A surface that mixes aromatic rings, charged side chains and exposed backbone poses a problem of chemical matching: a binder has to cover the greasy parts while giving partners to the polar groups it takes out of water. The site considered here was such a surface, on the molybdopterin synthase sulfur carrier subunit from Chloroflexota, and the binder was a 121-residue nanobody.

Target sequence: MNLTVKLFATLKDKAQANQLVLELEQQLPTVQDLLSQIVVQNPSLASSMKSILVAVNHEFAFSEQILGPNDDIAIFPPVSGG

Starting nanobody: ELQLVESGGGLVQAGGSLTVSCAASGFTFSSHIMGWSRQAPGKERELVAGIGIRGGTLYADTVKGRFTISRDNAKNTLYLQMNSLKPEDTAMYYCARYNLDADDGEYLDYWGQGTQVTVSG

Here is the predicted structure of the unmutated complex.
């Protein structure tokens, strides 16, 4: 399944991209599967993964949530600094 | 004009309860993820709680089980019910809008002055 993920704040800088396109092998991938694949393809994001939030269709997502190919997916820091 | 106005802060004894509110205007409140953050003196601002457009919630581990975020889309108002308050909860509390459709990376808007919560004891 191909998924597009929007990146915000320092995640854009670390990935050098505004978004990521990821191919997941699972038929019914979870948010956790997506985050694992993000780190595989973008090792520079590995240290950020423990502190980020995930939104799917303008709702906070949980790790076991199943993703669909047309989902609006964003990852972002909980705060942008102060 | 776009505004977020926090209110309801004050001085409360440890173990007490307090509700803070955020009145929103100038944008479509029901279409945005909303959140509460806080900043204590000498510390960085931290996320306290967030709520999605369909009411899904998340909480910082430090407040989970004690704080409840809610929203009233008819009144354009965001709430934070704080129970079992601790001195460590003392901070300025800020309402924020998450704009996850922005192309420029500006995803958080803090427009209010905040509301001070002080927990003594």

Numbering is sequential along each chain and follows no antibody scheme. All structures were predicted, and every effect on binding was a computed judgment of the modelled interface, with nothing measured.

At the start, the nanobody's CDR2 loop lay against target N57, H58, E59 and F60. Its CDR3 covered target F8 and F76, reaching K6 and the tail from P77 to S80. Each variant introduced mutations into the best nanobody so far, the working design, and was compared with it.

The first variant, R54Y with Y98V, was expected to be a weaker binder and was set aside. In CDR2, arginine had made a salt bridge to target E59 and a hydrogen bond to the N57 backbone; tyrosine stayed against E59 but made neither. In CDR3, valine lost the tyrosine's contacts with target F76 and the P78 backbone. New framework contacts with the target's tail apparently did not compensate.

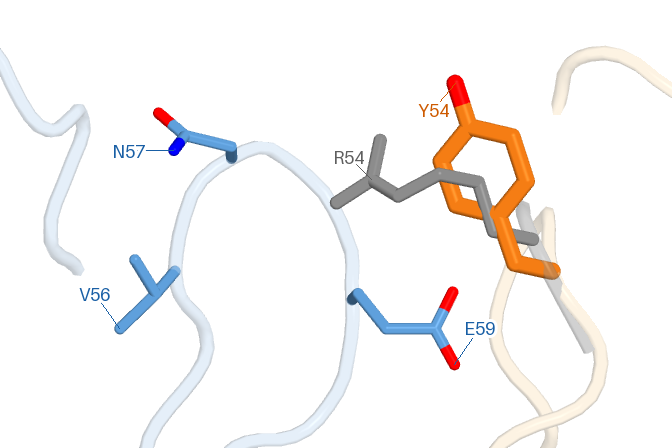
R54Y beside target V56, N57 and E59, with the old side chain gray, the new one orange and target residues blue. Here and below, any dashes link polar atoms that lie close in one sampled model; the text counts only contacts that most of the models share.

N99H, in CDR3, was expected to give a stronger binder and became the working design. Both side chains only grazed target F8, so the benefit was probably indirect. Binder Y98 gained packing on target P78, and binder L108 on target F8 and F76. This may have outweighed the loss of binder D101's salt bridge to target K6 and of binder Y107's packing on target F8 and A9.

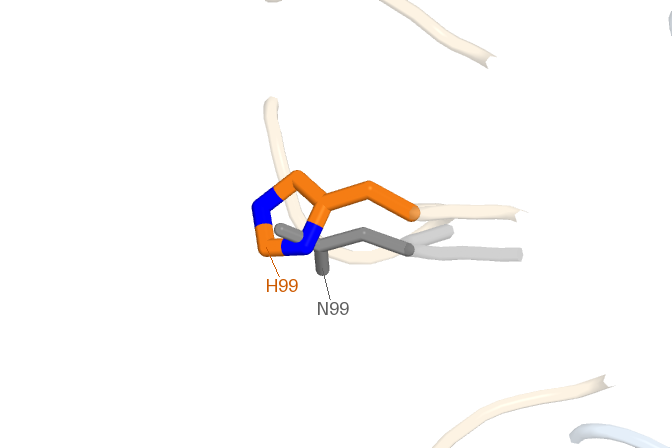
N99H, with no target residue near enough to be drawn.

With Y98K and L100D, the nanobody was expected to be a much weaker binder, and it could not be placed reliably on the target. The original CDR3 residues had together covered target F8, A74, F76 and P78. Burying charges against such a nonpolar patch is costly, which plausibly explained the result, although the mutations were not tested separately.

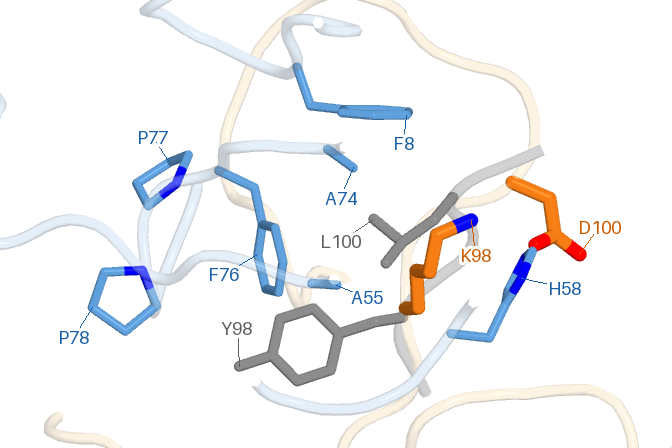
Y98K and L100D laid onto the earlier pose, near target F8, A74, F76 and P78.

Pairing G52R in CDR2 with G105Q in CDR3 was also expected to produce a far weaker binder, again without a dependable pose. Binder G52 had lightly touched target H58, E59 and F60, while binder G105 had brushed target K12. Glycine needs little room and permits unusual backbone angles, so either replacement could have caused crowding or reshaped a loop.

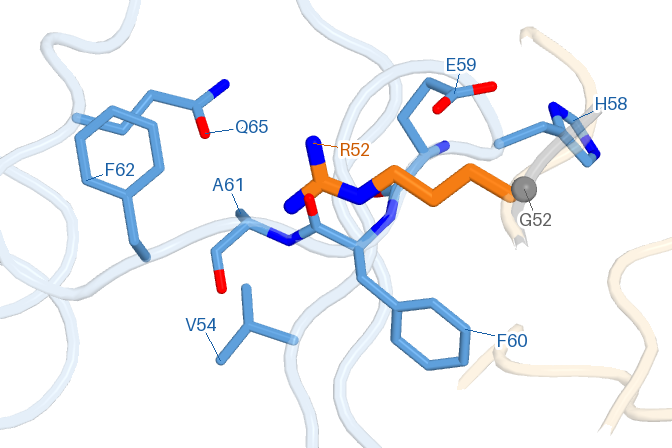
G52R superimposed on the earlier pose, with target residues including H58, E59 and F60.

A much weaker binder was expected from the CDR3 mutations L108G and D109I. Leucine had rested on target F8, F76, P77 and S80, whereas glycine held no lasting contact. Isoleucine exchanged the aspartate's hydrogen bonds to target S80 for packing on V79. Removing a hydrophobic cover from the target's rings was a likely cost, though the exchange next door could also have mattered.

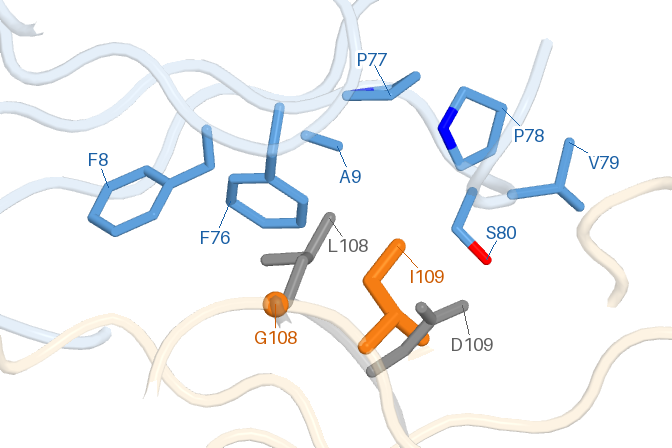
L108G and D109I near target F8, F76, P77, V79 and S80.

The variant carrying Y107D and D109L was expected to be a stronger binder, and both mutations were carried forward. Binder Y107 no longer had a stable target contact by this stage, and aspartate made none either. Leucine at 109 gave up the hydrogen bonds to target S80 and packed against V79 and S80, suggesting that the tail accepted a nonpolar partner. That made L108G the likelier cause of the previous result, without proving it.

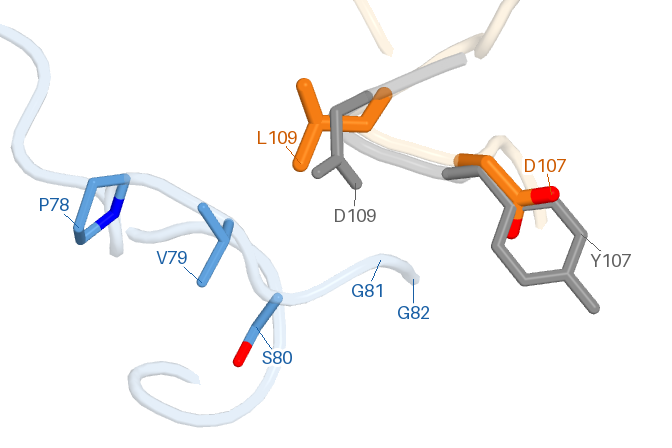
Y107D and D109L alongside the target's tail, P78 to G82.

L58I, in CDR2, was expected to leave binding about the same, so leucine stayed. Either isomer packed against target L53 and F60, which suggested that this patch was indifferent to where the hydrophobic side chain branched.

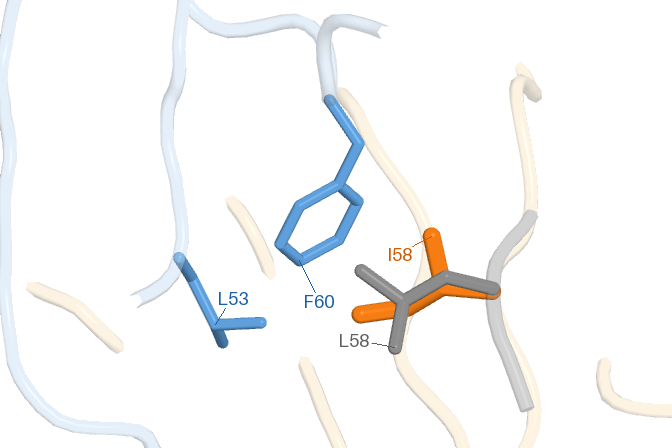
L58I beside target L53 and F60.

Together, G50E and G55A in CDR2 were expected to make a far weaker binder. The glycines had made only glancing contact, position 50 with target F60 and position 55 with target E59, and no trustworthy pose emerged for the variant. A carboxylate crowded against a phenyl ring, or a loop strained by alanine, might have been responsible.

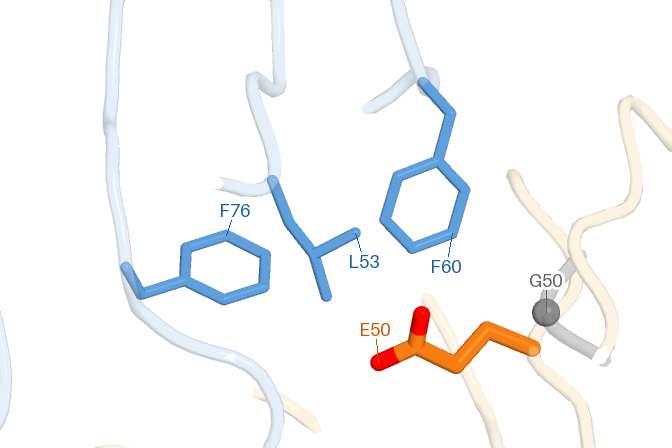
G50E with target L53, F60 and F76.

D101S and A102Q, in CDR3, were expected to yield a stronger binder and entered the working design. Serine removed a negative charge that had sat near target D72. Where alanine had only skimmed target F8, glutamine packed on K6, F8 and N18, and hydrogen-bonded to Q19 and the backbones of L7 and N18. Both relief of repulsion and the reach of glutamine's amide could have contributed.

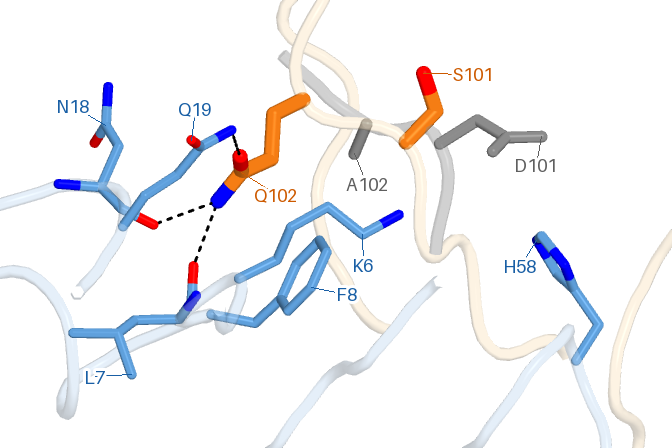
D101S and A102Q near target K6, L7, F8, N18 and Q19.

Combining G50E with R54K gave what was expected to be a much weaker binder. Glutamate now pressed on target F60. Lysine, although still positive, lost arginine's salt bridge to target E59 and its bond to the N57 backbone, perhaps for want of the broad guanidinium group. Binder L47 also came away from target L53 and P78, and binder Y98 lost its bond to the target backbone.

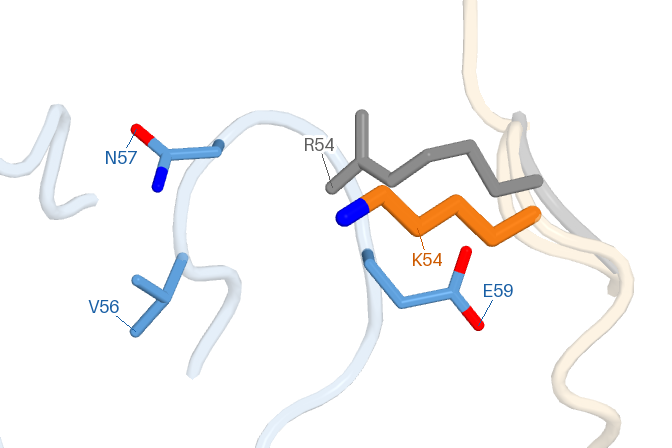
R54K next to target V56, N57 and E59.

For R54N with Y98L, the expectation was again a far weaker binder. Of arginine's contacts, asparagine retained only the backbone hydrogen bond to target E59. Leucine still packed on target F76 but lost both the packing and the hydrogen bond at P78. Hydrophobic bulk thus seemed to reproduce only part of tyrosine's role, though the cost could not be divided between the mutations.

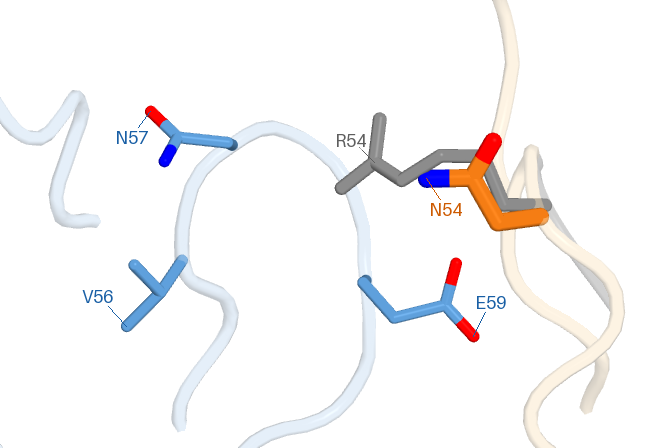
R54N with target V56, N57 and E59.

Q102A and L109D, which restored starting residues, were expected to make the nanobody a weaker binder. Alanine touched target K6 but lacked glutamine's hydrogen bonds to L7, N18 and Q19. Aspartate recovered the bonds to target S80 at the expense of leucine's packing along V79 to G81. This supported a contribution from at least one of binder Q102 and L109.

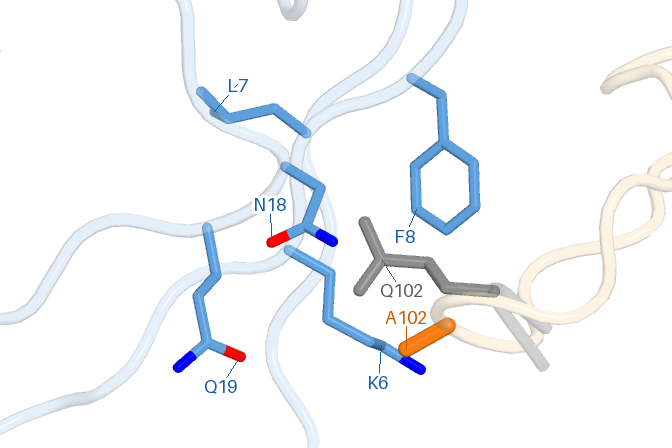
Q102A facing target K6, L7, F8, N18 and Q19.

A weaker binder was also expected from I53H alone, in CDR2. Histidine preserved the packing on target H58 and the backbone hydrogen bonds to H58 and E59. However, neighbouring binder R54 lost its bond to the backbone of target N57, so the ring may have acted by disturbing the arginine.

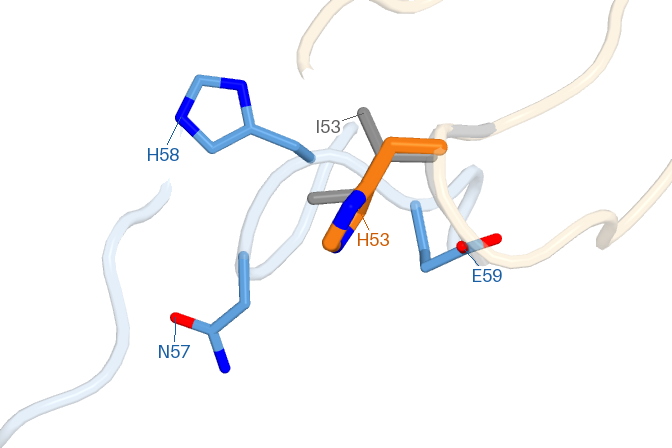
I53H beside target N57, H58 and E59.

The G52P and L100G variant was expected to be a much weaker binder, and its placement was uncertain. Binder L100 had lain among target F8, H58, A74 and F76, a space that glycine could not fill. Proline might separately have forced CDR2 out of shape, so neither mutation could be singled out.

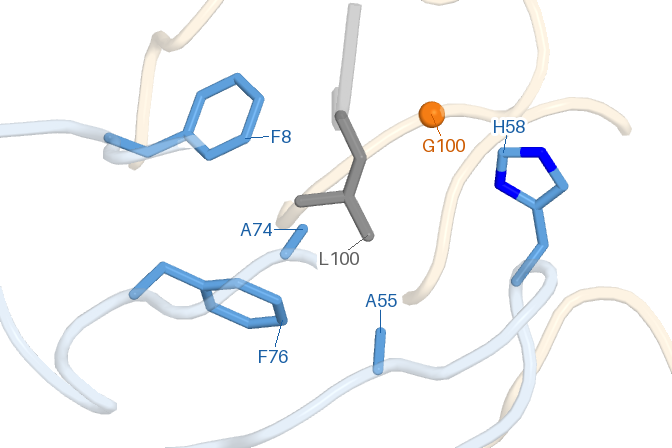
L100G among target F8, A55, H58, A74 and F76.

Introducing Y98W with Q102A was expected to result in a far weaker binder. Tryptophan kept contact with target F76 but lost tyrosine's packing and hydrogen bond at P78, while alanine again gave up glutamine's polar network. Binder W111 also left target V79. Since Q102A had been part of a milder decline earlier, tryptophan probably added a cost, implying that an aromatic ring alone was insufficient.

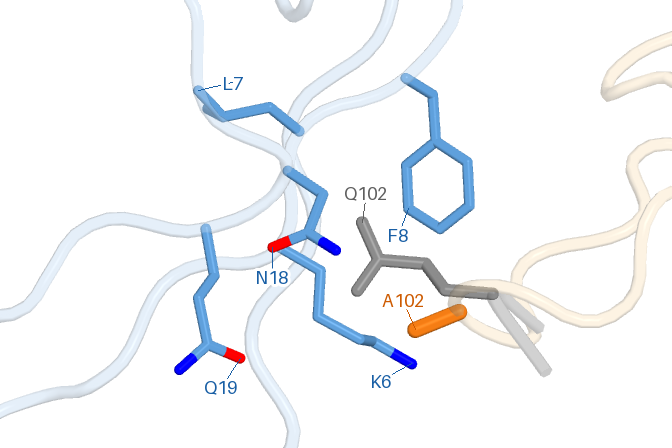
Q102A near target K6, L7, F8, N18 and Q19.

With G56R in CDR2, the nanobody was expected to be neither a stronger nor a weaker binder, and glycine was retained. Arginine kept the backbone hydrogen bond to target E59 and added packing on E59, F60 and F62. The contacts did not explain why this brought no gain.

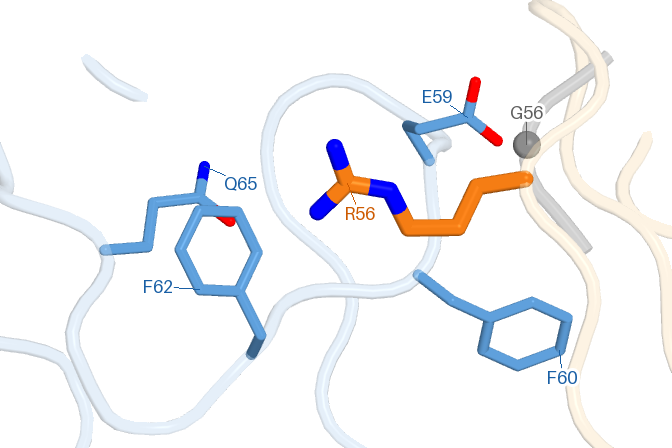
G56R alongside target E59, F60, F62 and Q65.

I53V likewise left the expected binding essentially unchanged and was not adopted. Valine maintained the packing on target H58 and the backbone bonds to H58 and E59. Isoleucine's extra carbon seemed dispensable, provided the side chain remained compact and branched.

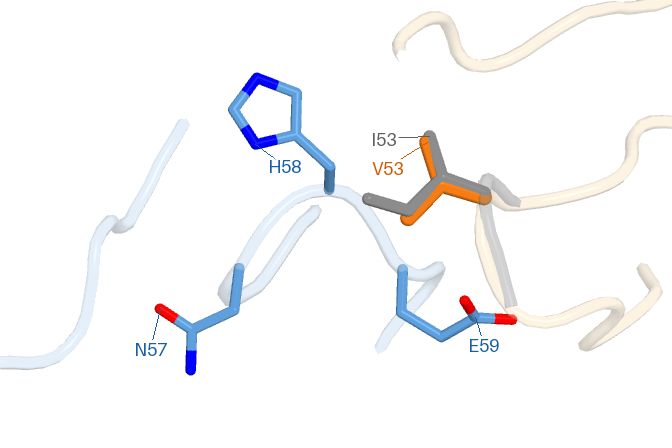
I53V next to target N57, H58 and E59.

L58S in CDR2 and D107I in CDR3 were expected to give a much weaker binder, for which no reliable pose was found. Leucine had covered target L53 and F60, and aspartate had by now settled against target G82. A small polar serine probably suited the leucine's patch poorly, although isoleucine could also have upset CDR3.

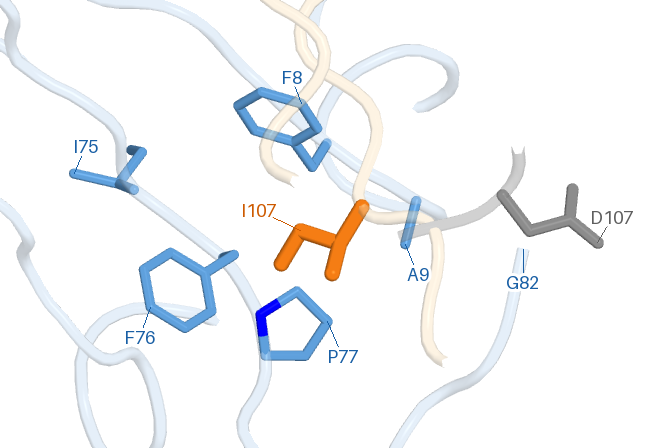
D107I laid onto the earlier pose, near target F8, A9, F76, P77 and G82.

The best design overall carried N99H, D101S, A102Q, Y107D and D109L, all in CDR3. It was expected to be a much stronger binder than the starting nanobody, and its interface was predicted with confidence.

Final nanobody: ELQLVESGGGLVQAGGSLTVSCAASGFTFSSHIMGWSRQAPGKERELVAGIGIRGGTLYADTVKGRFTISRDNAKNTLYLQMNSLKPEDTAMYYCARYHLSQDDGEDLLYWGQGTQVTVSG

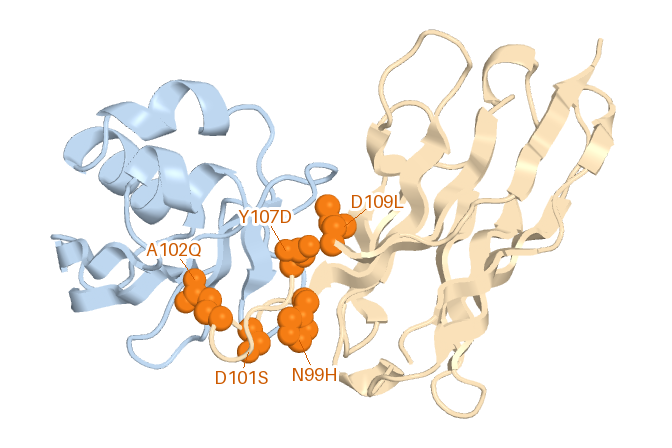
The whole final complex, with the target pale blue, the binder pale orange and side chains that differ from the start as orange spheres.

The predictions favored a binder with a hydrophobic centre and well-placed polar groups around it. Binder L100 and L108 covered target F8 and F76, while tyrosine at 98 combined packing with a hydrogen bond to the backbone of target P78. In CDR2, they favored arginine at 54 for target E59 and N57, isoleucine or valine at 53 for target H58, and leucine or isoleucine at 58 for target L53 and F60. Histidine at 99 appeared to help indirectly. Glutamine at 102 for the target's polar edge, a neutral residue at 101 and leucine at 109 along the target's tail were also favored, though each arrived in a paired change.

The changes to avoid, judged mostly from paired mutations, were charges or glycines in the binder's hydrophobic centre, replacement of R54 or Y98, histidine at 53, serine at 58, and bulky or rigid residues in place of G50 and G52.